The target is a bacterial transcription regulator PadR N-terminal domain-containing protein.

Target sequence: MMNELRDGDIDELLSAWEETYKKGQLTLWIFLALKAGEKYVDEIRAFVAERSQATMYCEEQSLYRVLRKFEHVHIVTHVLRKGNKGPDRKYYSLTPLGIALFDRFVDRNINLFFQPDIKNILLS

Starting minibinder sequence: STELAIRLFDVMMTQHMKNFYLMIYALKSGDKKAFKKVLKRLKKLSKFFDRFEDSDDDMDDEEFEELIDDYYDDDDDD

Predicted structure:
């Protein structure tokens, strides 16, 4: 058949998937950071950089834009807290709706991969 | 609203998991039609993320609905 995939086609598809994955992965890392506790922006950025072992870096302006949009749809909220001798900071957290959405997503899409036989296949 | 949050979450998180499974199918089957369909889906989702992340303005409910609707309405898989 003249339409079989070639190595170049495989690389093209994988690169496109990885590019889109990186954009969506910011959302995943924001949820992970806030699931671990309330944080202000620098703490979210630090969590993402450290826990992804420097494979992910979120730009500050992108993070503010995403957090504002998540807050508008009531997935995220914030409180103002006074820092030690510094300016007030917005501490972000997941709302009950945000927690429910993320927990359901993890259960339906992620926990599968932690089952021992599936995990062994992925890591073999 | 709750419905808006669910729809936004579906585009941002669930649709890309579907793209992953469709990518695996295309790669294992060697089906070039499936390959092109997955590429189209990936480009559409990438455009959604770019629009979602690049706007400096606060979005109201109508603007969010339009963004999500544009993602779903640009489907030519009929």
């Amino acid at each position: 058949m003249m339409n079989e995939l070639r190595d170049g086609d495989i690389d093209e598809l994988l690169s496109a998937w990885e590019e889109t994955y990186k954009k969506g992965q910011l959302t995943l890392w924001i949820f992970l950071a806030l699931k671990a506790g309330e944080k202000y922006v620098d703490e979210i950025r630090a969590f993402v950089a450290e826990r992804s072992q420097a494979t992910m870096y979120c730009e500050e302006q992108s993070l503010y834009r995403v957090l504002r949009k998540f807050e508008h749809v009531h997935i995220v909220t914030h409180v103002l807290r006074k820092g030690n001798k510094g300016p007030d900071r917005k501490y972000y957290s997941l709302t009950p709706l945000g927690i429910a959405l993320f927990d359901r997503f993890v259960d339906r899409n992620i926990n599968l991969f932690f089952q021992p036989d599936i995990k062994n296949i992925l890591l073999s | 609203s709750t419905e808006l949050a669910i729809r936004l979450f579906d585009v941002m998180m669930t649709q890309h998991m579907k793209n992953f499974y469709l990518m695996i199918y295309a790669l294992k089957s060697g089906d070039k039609k499936a390959f092109k369909k997955v590429l189209k889906r990936l480009k559409k989702l990438s455009k959604f993320f770019d629009r979602f992340e690049d706007s400096d303005d606060d979005m109201d409910d109508e603007e969010f609905e339009e963004l999500i609707d544009d993602y779903y309405d640009d489907d030519d898989d009929d």

All structures and effects on binding described here come from computation, and none has been measured.

The first mutant is Ala5Gly/Glu53Tyr, in binder helices 1 and 2 respectively. Neither original residue has assignable contacts, because the starting design cannot be placed reliably on the target. The pair is predicted to boost binding, and this mutant becomes the incumbent, the design on which further mutations are made. Gly5 grazes target Val73, Ile75 and Leu101. Tyr53 packs against target Lys23 and Val66, hydrogen-bonds to Thr27 and the Lys23 backbone, and makes a backbone hydrogen bond with Arg65. The tyrosine may supply an anchor and the glycine a closer fit, but their effects are not separated.

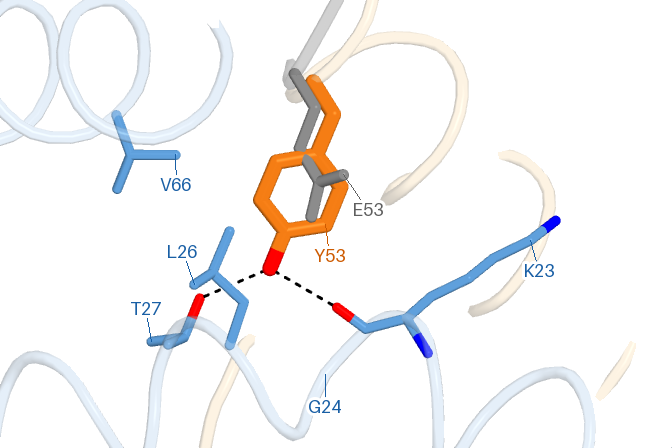
Glu53Tyr near target Lys23, Thr27 and Val66, with the old side chain gray, the new one orange and target residues blue. In every panel, a dashed line is a polar contact in that particular model; the description keeps to bonds found in a majority of the models.

Thr14Asn alters a helix 1 residue that lightly touches target Phe105. The mutant is predicted to bind more tightly and becomes the incumbent. Asn14 brushes both Phe105 and Asn109, while binder Lys32 shifts from target Glu4 to Asn3. These small changes do not clearly explain the gain.

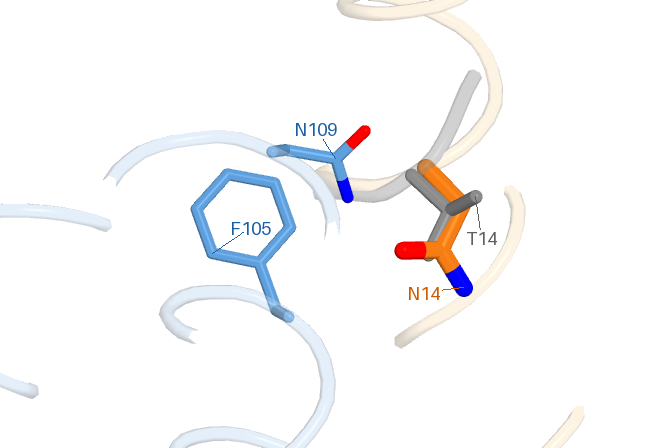
Thr14Asn beside target Phe105 and Asn109.

Tyr21Val/Leu39Phe replaces a helix 1 tyrosine grazing target Asn109 and Leu112, and a helix 2 leucine resting on target Glu12 and Leu13. The combination is predicted to diminish binding and is dropped. Phe39 additionally reaches target Ala16, but Val21 has no steady contact and binder Met17 leaves target Phe105. The losses along helix 1 may be responsible.

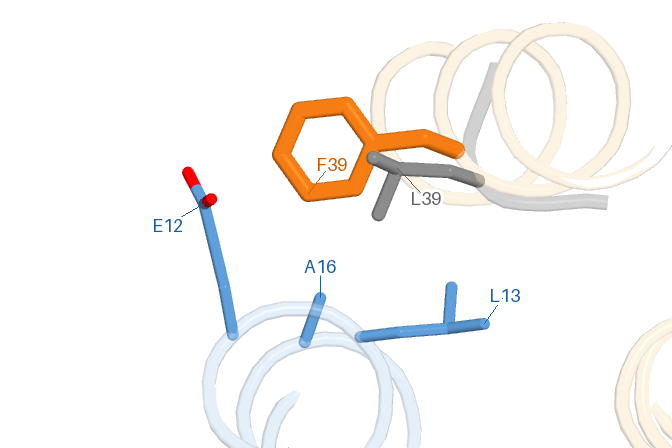
Leu39Phe with target Glu12, Leu13 and Ala16.

In Met17Val/Leu42Ile, the original helix 1 methionine lies against target Phe105 and Asn109. The helix 2 leucine contacts target Ala16 and Trp17, with a backbone hydrogen bond to Thr20. Predicted binding is essentially unchanged, and the incumbent stays. Ile42 lacks that bond, but both replacements keep their packing partners, suggesting that these sites accept other aliphatic shapes.

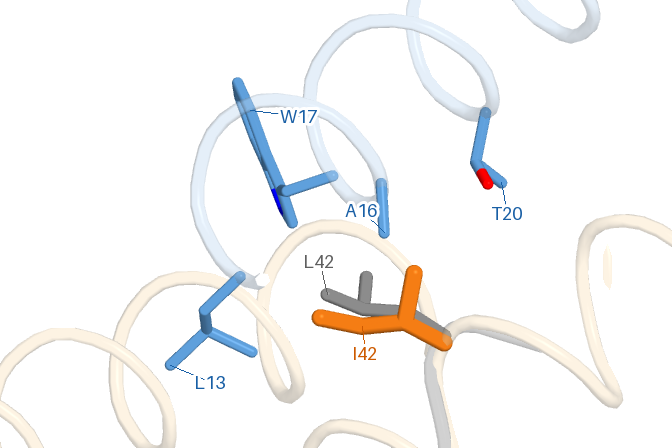
Leu42Ile near target Ala16, Trp17 and Thr20.

Leu39Arg/Phe49Asp changes two helix 2 residues, the leucine on target Glu12 and Leu13 and the phenylalanine across target Thr20, Lys23 and Gly24. This mutant is predicted to bind far more weakly and is discarded. No reliable binding arrangement remains. Although each new charge has an opposite charge nearby, this probably cannot replace hydrophobic packing; the share of each mutation is unknown.

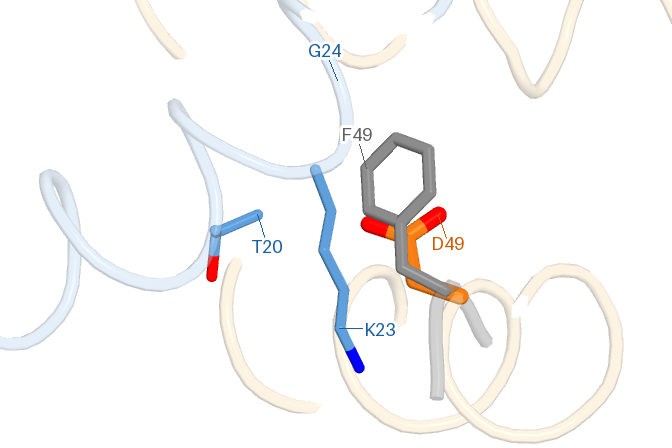
Phe49Asp with target Thr20, Lys23 and Gly24.

Met13Lys/Lys32His involves helices 1 and 2. Met13 nestles against target Thr27, Leu28 and Phe105, while Lys32 touches target Asn3 and forms a salt bridge with Asp9, close to the like-charged Arg6. The pair is predicted to diminish binding greatly and is not kept. The binder can no longer be placed confidently. Burying a charge at position 13 is a plausible cause, though losing the salt bridge may contribute.

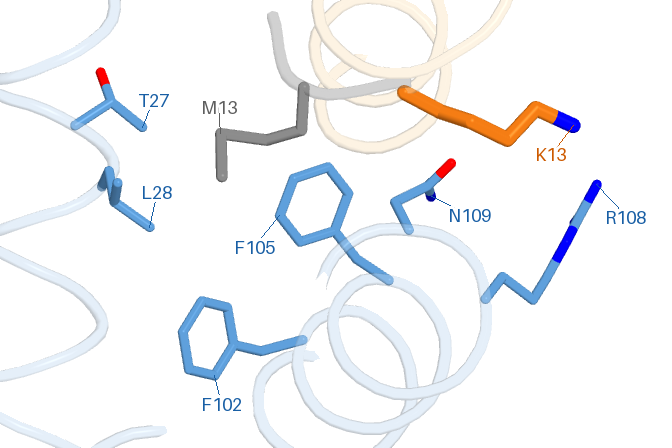
Met13Lys, overlaid on the incumbent's pose, near target Thr27, Leu28 and Phe105.

Met17Ile/Met59Tyr exchanges the methionine on target Phe105 and Asn109, and a loop methionine skimming target His72. The mutant is predicted to bind about as tightly as the incumbent, which is retained. Ile17 keeps both partners, again suggesting tolerance of aliphatic residues. Tyr59 gains a backbone hydrogen bond with His72, and binder Asp56 a salt bridge with target Arg65, without evident net benefit.

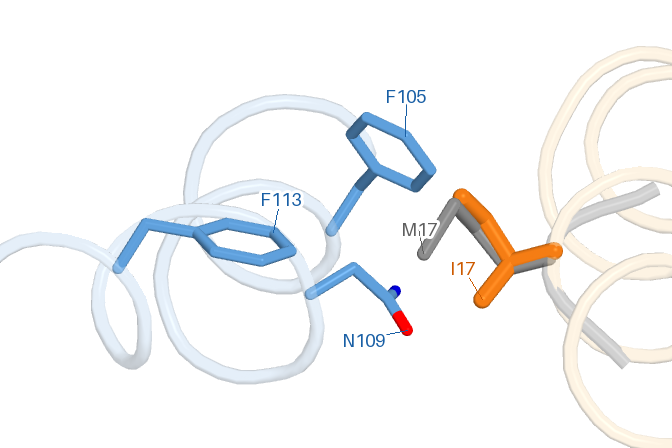
Met17Ile beside target Phe105, Asn109 and Phe113.

Ser1Asn modifies the binder's N-terminus, which grazes target His72, Val73 and His74. It is predicted to leave binding much the same and is not adopted. Asn1 makes a backbone hydrogen bond with His74, perhaps worth little at a mobile chain end.

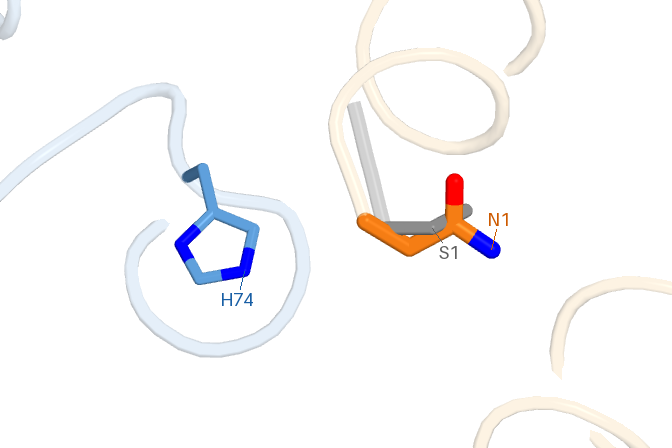
Ser1Asn next to target His74.

Phe49Glu replaces the helix 2 ring covering target Thr20, Lys23 and Gly24. The mutant is predicted to bind more weakly and is set aside. Glu49 retains Thr20 and Lys23 but loses Gly24, and binder His16 shifts away from target Trp17. As with the aspartate mutant, a carboxylate seems a poor substitute for a broad nonpolar face on this target helix.

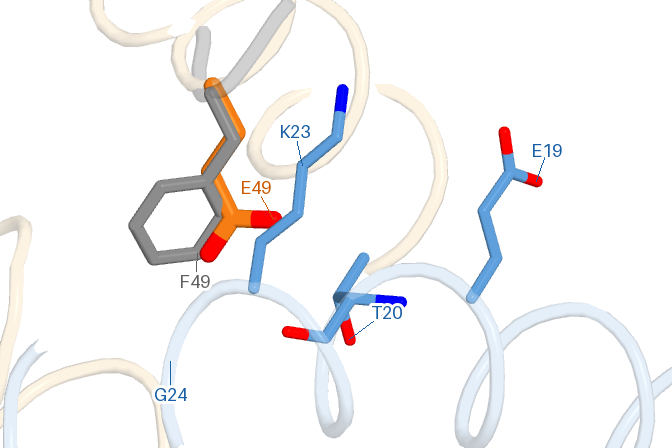
Phe49Glu with target Glu19, Thr20, Lys23 and Gly24.

In His16Asp/Ser46Asp, the helix 1 histidine originally packs against target Trp17, Thr20 and Tyr21, hydrogen-bonding to Trp17 and the Tyr21 backbone. The helix 2 serine hydrogen-bonds to target Lys23. Little change in binding is predicted, so the incumbent stands. Asp16 only skims target Thr20 and Gly24, while Asp46 forms a salt bridge with Lys23 near the like-charged Glu19. The effects may cancel, or the histidine's contacts may bring little net benefit.

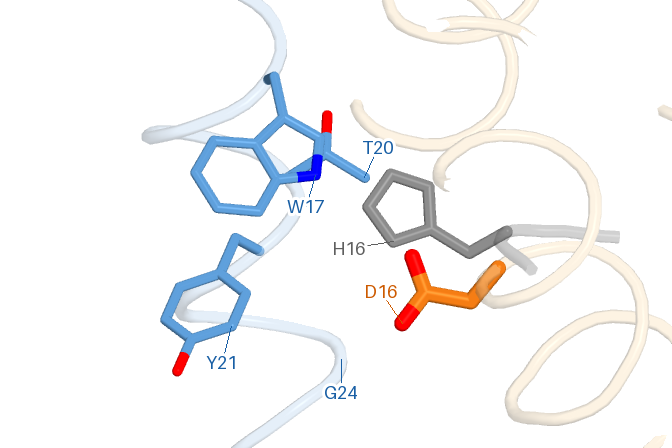
His16Asp among target Trp17, Thr20, Tyr21 and Gly24.

Phe20Gln substitutes a helix 1 ring that leans on target Trp17. Predicted binding holds level, and the mutation is not carried forward. Gln20 hydrogen-bonds to Trp17, while binder His16 trades target Trp17 and Thr20 for Gly24 and Gln25. The new contacts may offset the lost aromatic packing.

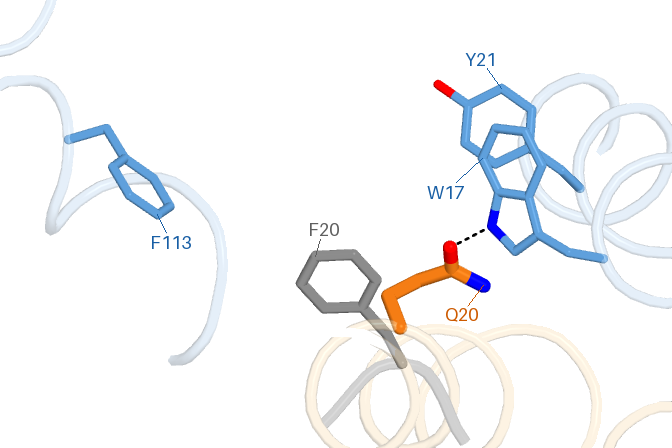
Phe20Gln near target Trp17, Tyr21 and Phe113.

Gly30Leu/Asp56Gln alters two loop residues, the first brushing target Asn3, Glu4 and Leu5, the second target Lys69. The pair is predicted neither to boost nor to diminish binding appreciably and is left out. Leu30 settles against Leu5, and Gln56 grazes target Arg65. These loop sites may be too peripheral to matter much.

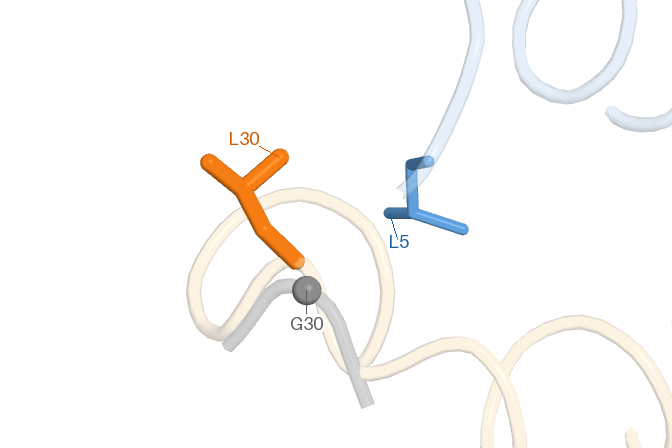
Gly30Leu beside target Leu5.

Gly5Tyr changes the helix 1 glycine in light contact with target Val73, Ile75 and Leu101. It is predicted to diminish binding sharply, so glycine stays. The mutant has no dependable placement on the target. Helix 1 probably approaches too closely here to accommodate an aromatic ring.

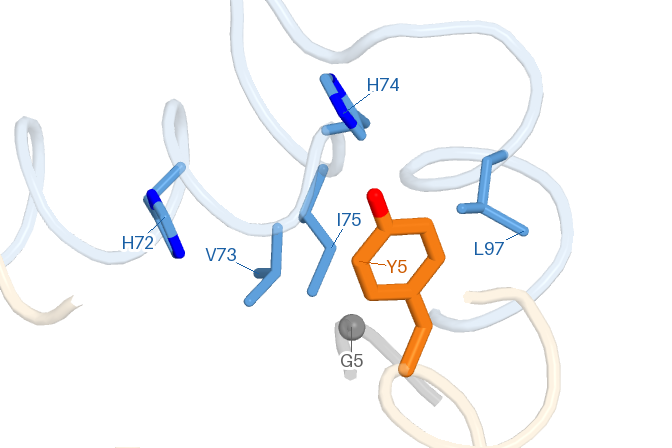
Gly5Tyr with target Val73, His74, Ile75 and Leu97.

Tyr21Val, now alone, removes the ring that grazes target Asn109 and Leu112. The mutant is predicted to bind more weakly and is rejected. Val21 again makes no lasting contact, so the earlier loss need not involve Leu39Phe. Tyrosine's reach may matter more than its faint contacts suggest, or the β-branched valine may suit this part of the helix less well.

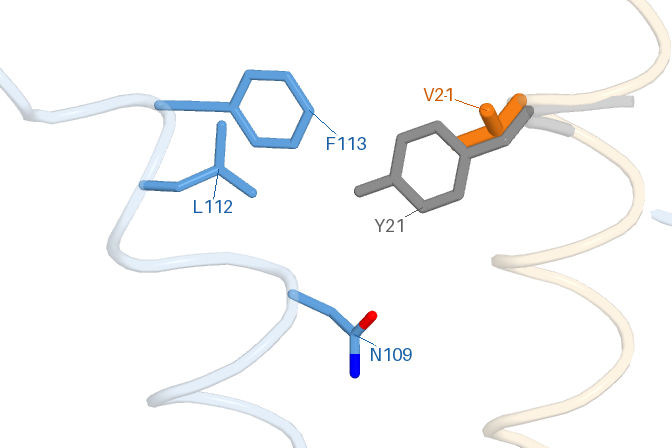
Tyr21Val near target Asn109, Leu112 and Phe113.

Phe9Tyr/Asp57Leu pairs a helix 1 mutation with a loop mutation. Phe9 sits among target Phe31, Leu101, Phe102 and Phe105; Asp57 lies against target Arg65 and Arg68, forming a salt bridge with the latter. Together the mutations are predicted to diminish binding, and neither is kept. Tyr9 preserves the packing and hydrogen-bonds to the Leu101 backbone, whereas Leu57 merely brushes target Lys69. Either a hydroxyl in a nonpolar pocket or the lost salt bridge could be the cause.

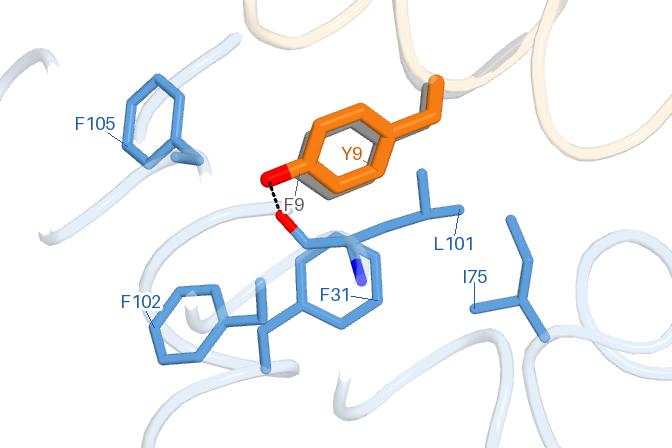
Phe9Tyr among target Phe31, Leu101, Phe102 and Phe105.

Asn19Tyr enlarges a helix 1 residue just within reach of target Trp17. The mutant is predicted to bind comparably and does not displace the incumbent. Tyr19 makes the same marginal contact, suggesting that this position points largely away from the target.

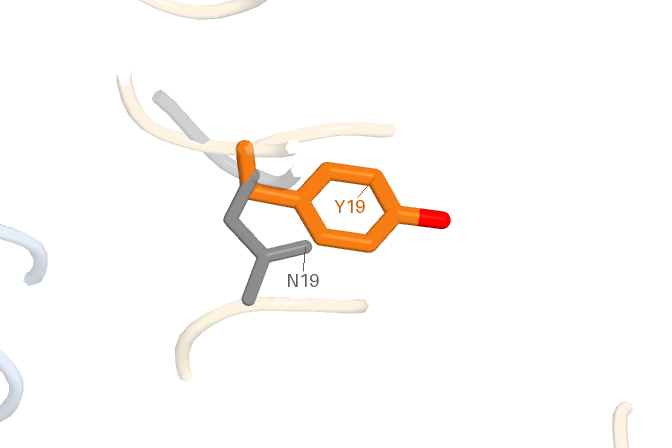
Asn19Tyr, with no target residue close enough to be drawn.

Tyr53Trp replaces the helix 2 tyrosine that packs against target Lys23 and Val66 and hydrogen-bonds with Lys23, Thr27 and Arg65. No clear change in binding is predicted, and tyrosine remains. Trp53 loses those bonds but extends its packing to target Leu26, Ile30 and Cys58, apparently an even trade.

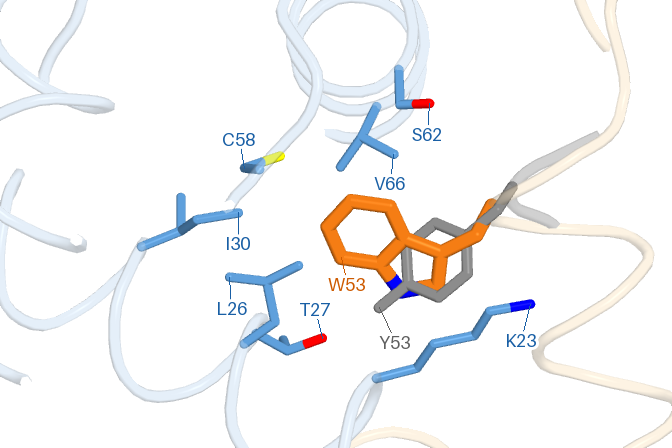
Tyr53Trp with target Lys23, Leu26, Ile30, Cys58 and Val66.

Thr2Tyr lies at the start of helix 1, where threonine meets target His74 and Leu97. Its predicted effect on binding is negligible, and it is not retained. Tyr2 contacts only Leu97, so the larger ring seems to find no useful extra surface.

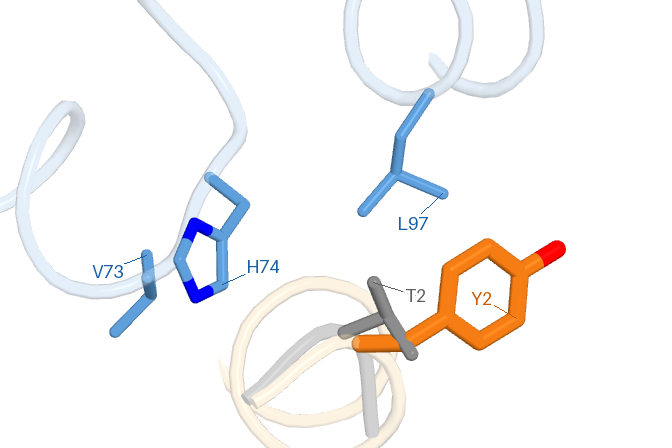
Thr2Tyr beside target Val73, His74 and Leu97.

His16Leu exchanges the helix 1 histidine that rests on target Trp17, Thr20 and Tyr21 and hydrogen-bonds to Trp17 and the Tyr21 backbone. The mutant is predicted to bind far more tightly and becomes the incumbent. Leu16 packs against Thr20 and Tyr21 without those bonds, and binder Leu42 gains packing with target Thr20. Leucine is probably cheaper to bury than histidine or aspartate, and it also favors helix formation.

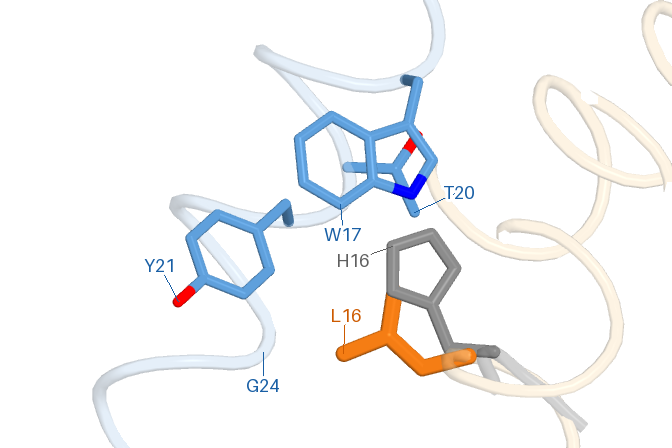
His16Leu among target Trp17, Thr20, Tyr21 and Gly24.

The best design overall is Ala5Gly/Thr14Asn/His16Leu/Glu53Tyr, which has a confidently modelled interface and is predicted to bind far more tightly than the starting design.

Final sequence: STELGIRLFDVMMNQLMKNFYLMIYALKSGDKKAFKKVLKRLKKLSKFFDRFYDSDDDMDDEEFEELIDDYYDDDDDD

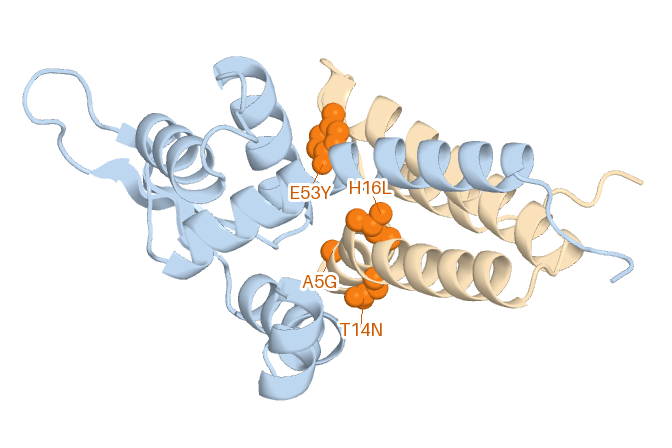
The final complex, with the target pale blue, the binder pale orange and side chains that differ from the start as orange spheres.

For this target, the predictions favor a largely hydrophobic face spanning two binder helices. On helix 1, Phe9, Met13 and an aliphatic residue at 17 cover the patch around target Phe105, while Leu16 meets target Thr20 and Tyr21. On helix 2, Leu39, leucine or isoleucine at 42, and Phe49 follow the target helix from Glu12 to Gly24, and position 53 takes a large aromatic, tyrosine or tryptophan, against target Lys23 and Val66. Binder Asp50, Asp56 and Asp58 complement target Lys23, Arg65 and Arg68, respectively.

The predictions also favor a small residue at binder position 5, asparagine at 14 and tyrosine at 21. They disfavor bulk at 5, valine at 21 and an acidic residue at 49. Paired mutations warn, less conclusively, against positive charge at 13 or 39 and against combining a hydroxyl at 9 with the loss of Asp57. Extra contacts at the N-terminus or in the loops bring little, whereas a nonpolar side chain at 16 gives the largest predicted gain in binding, even at the cost of hydrogen bonds.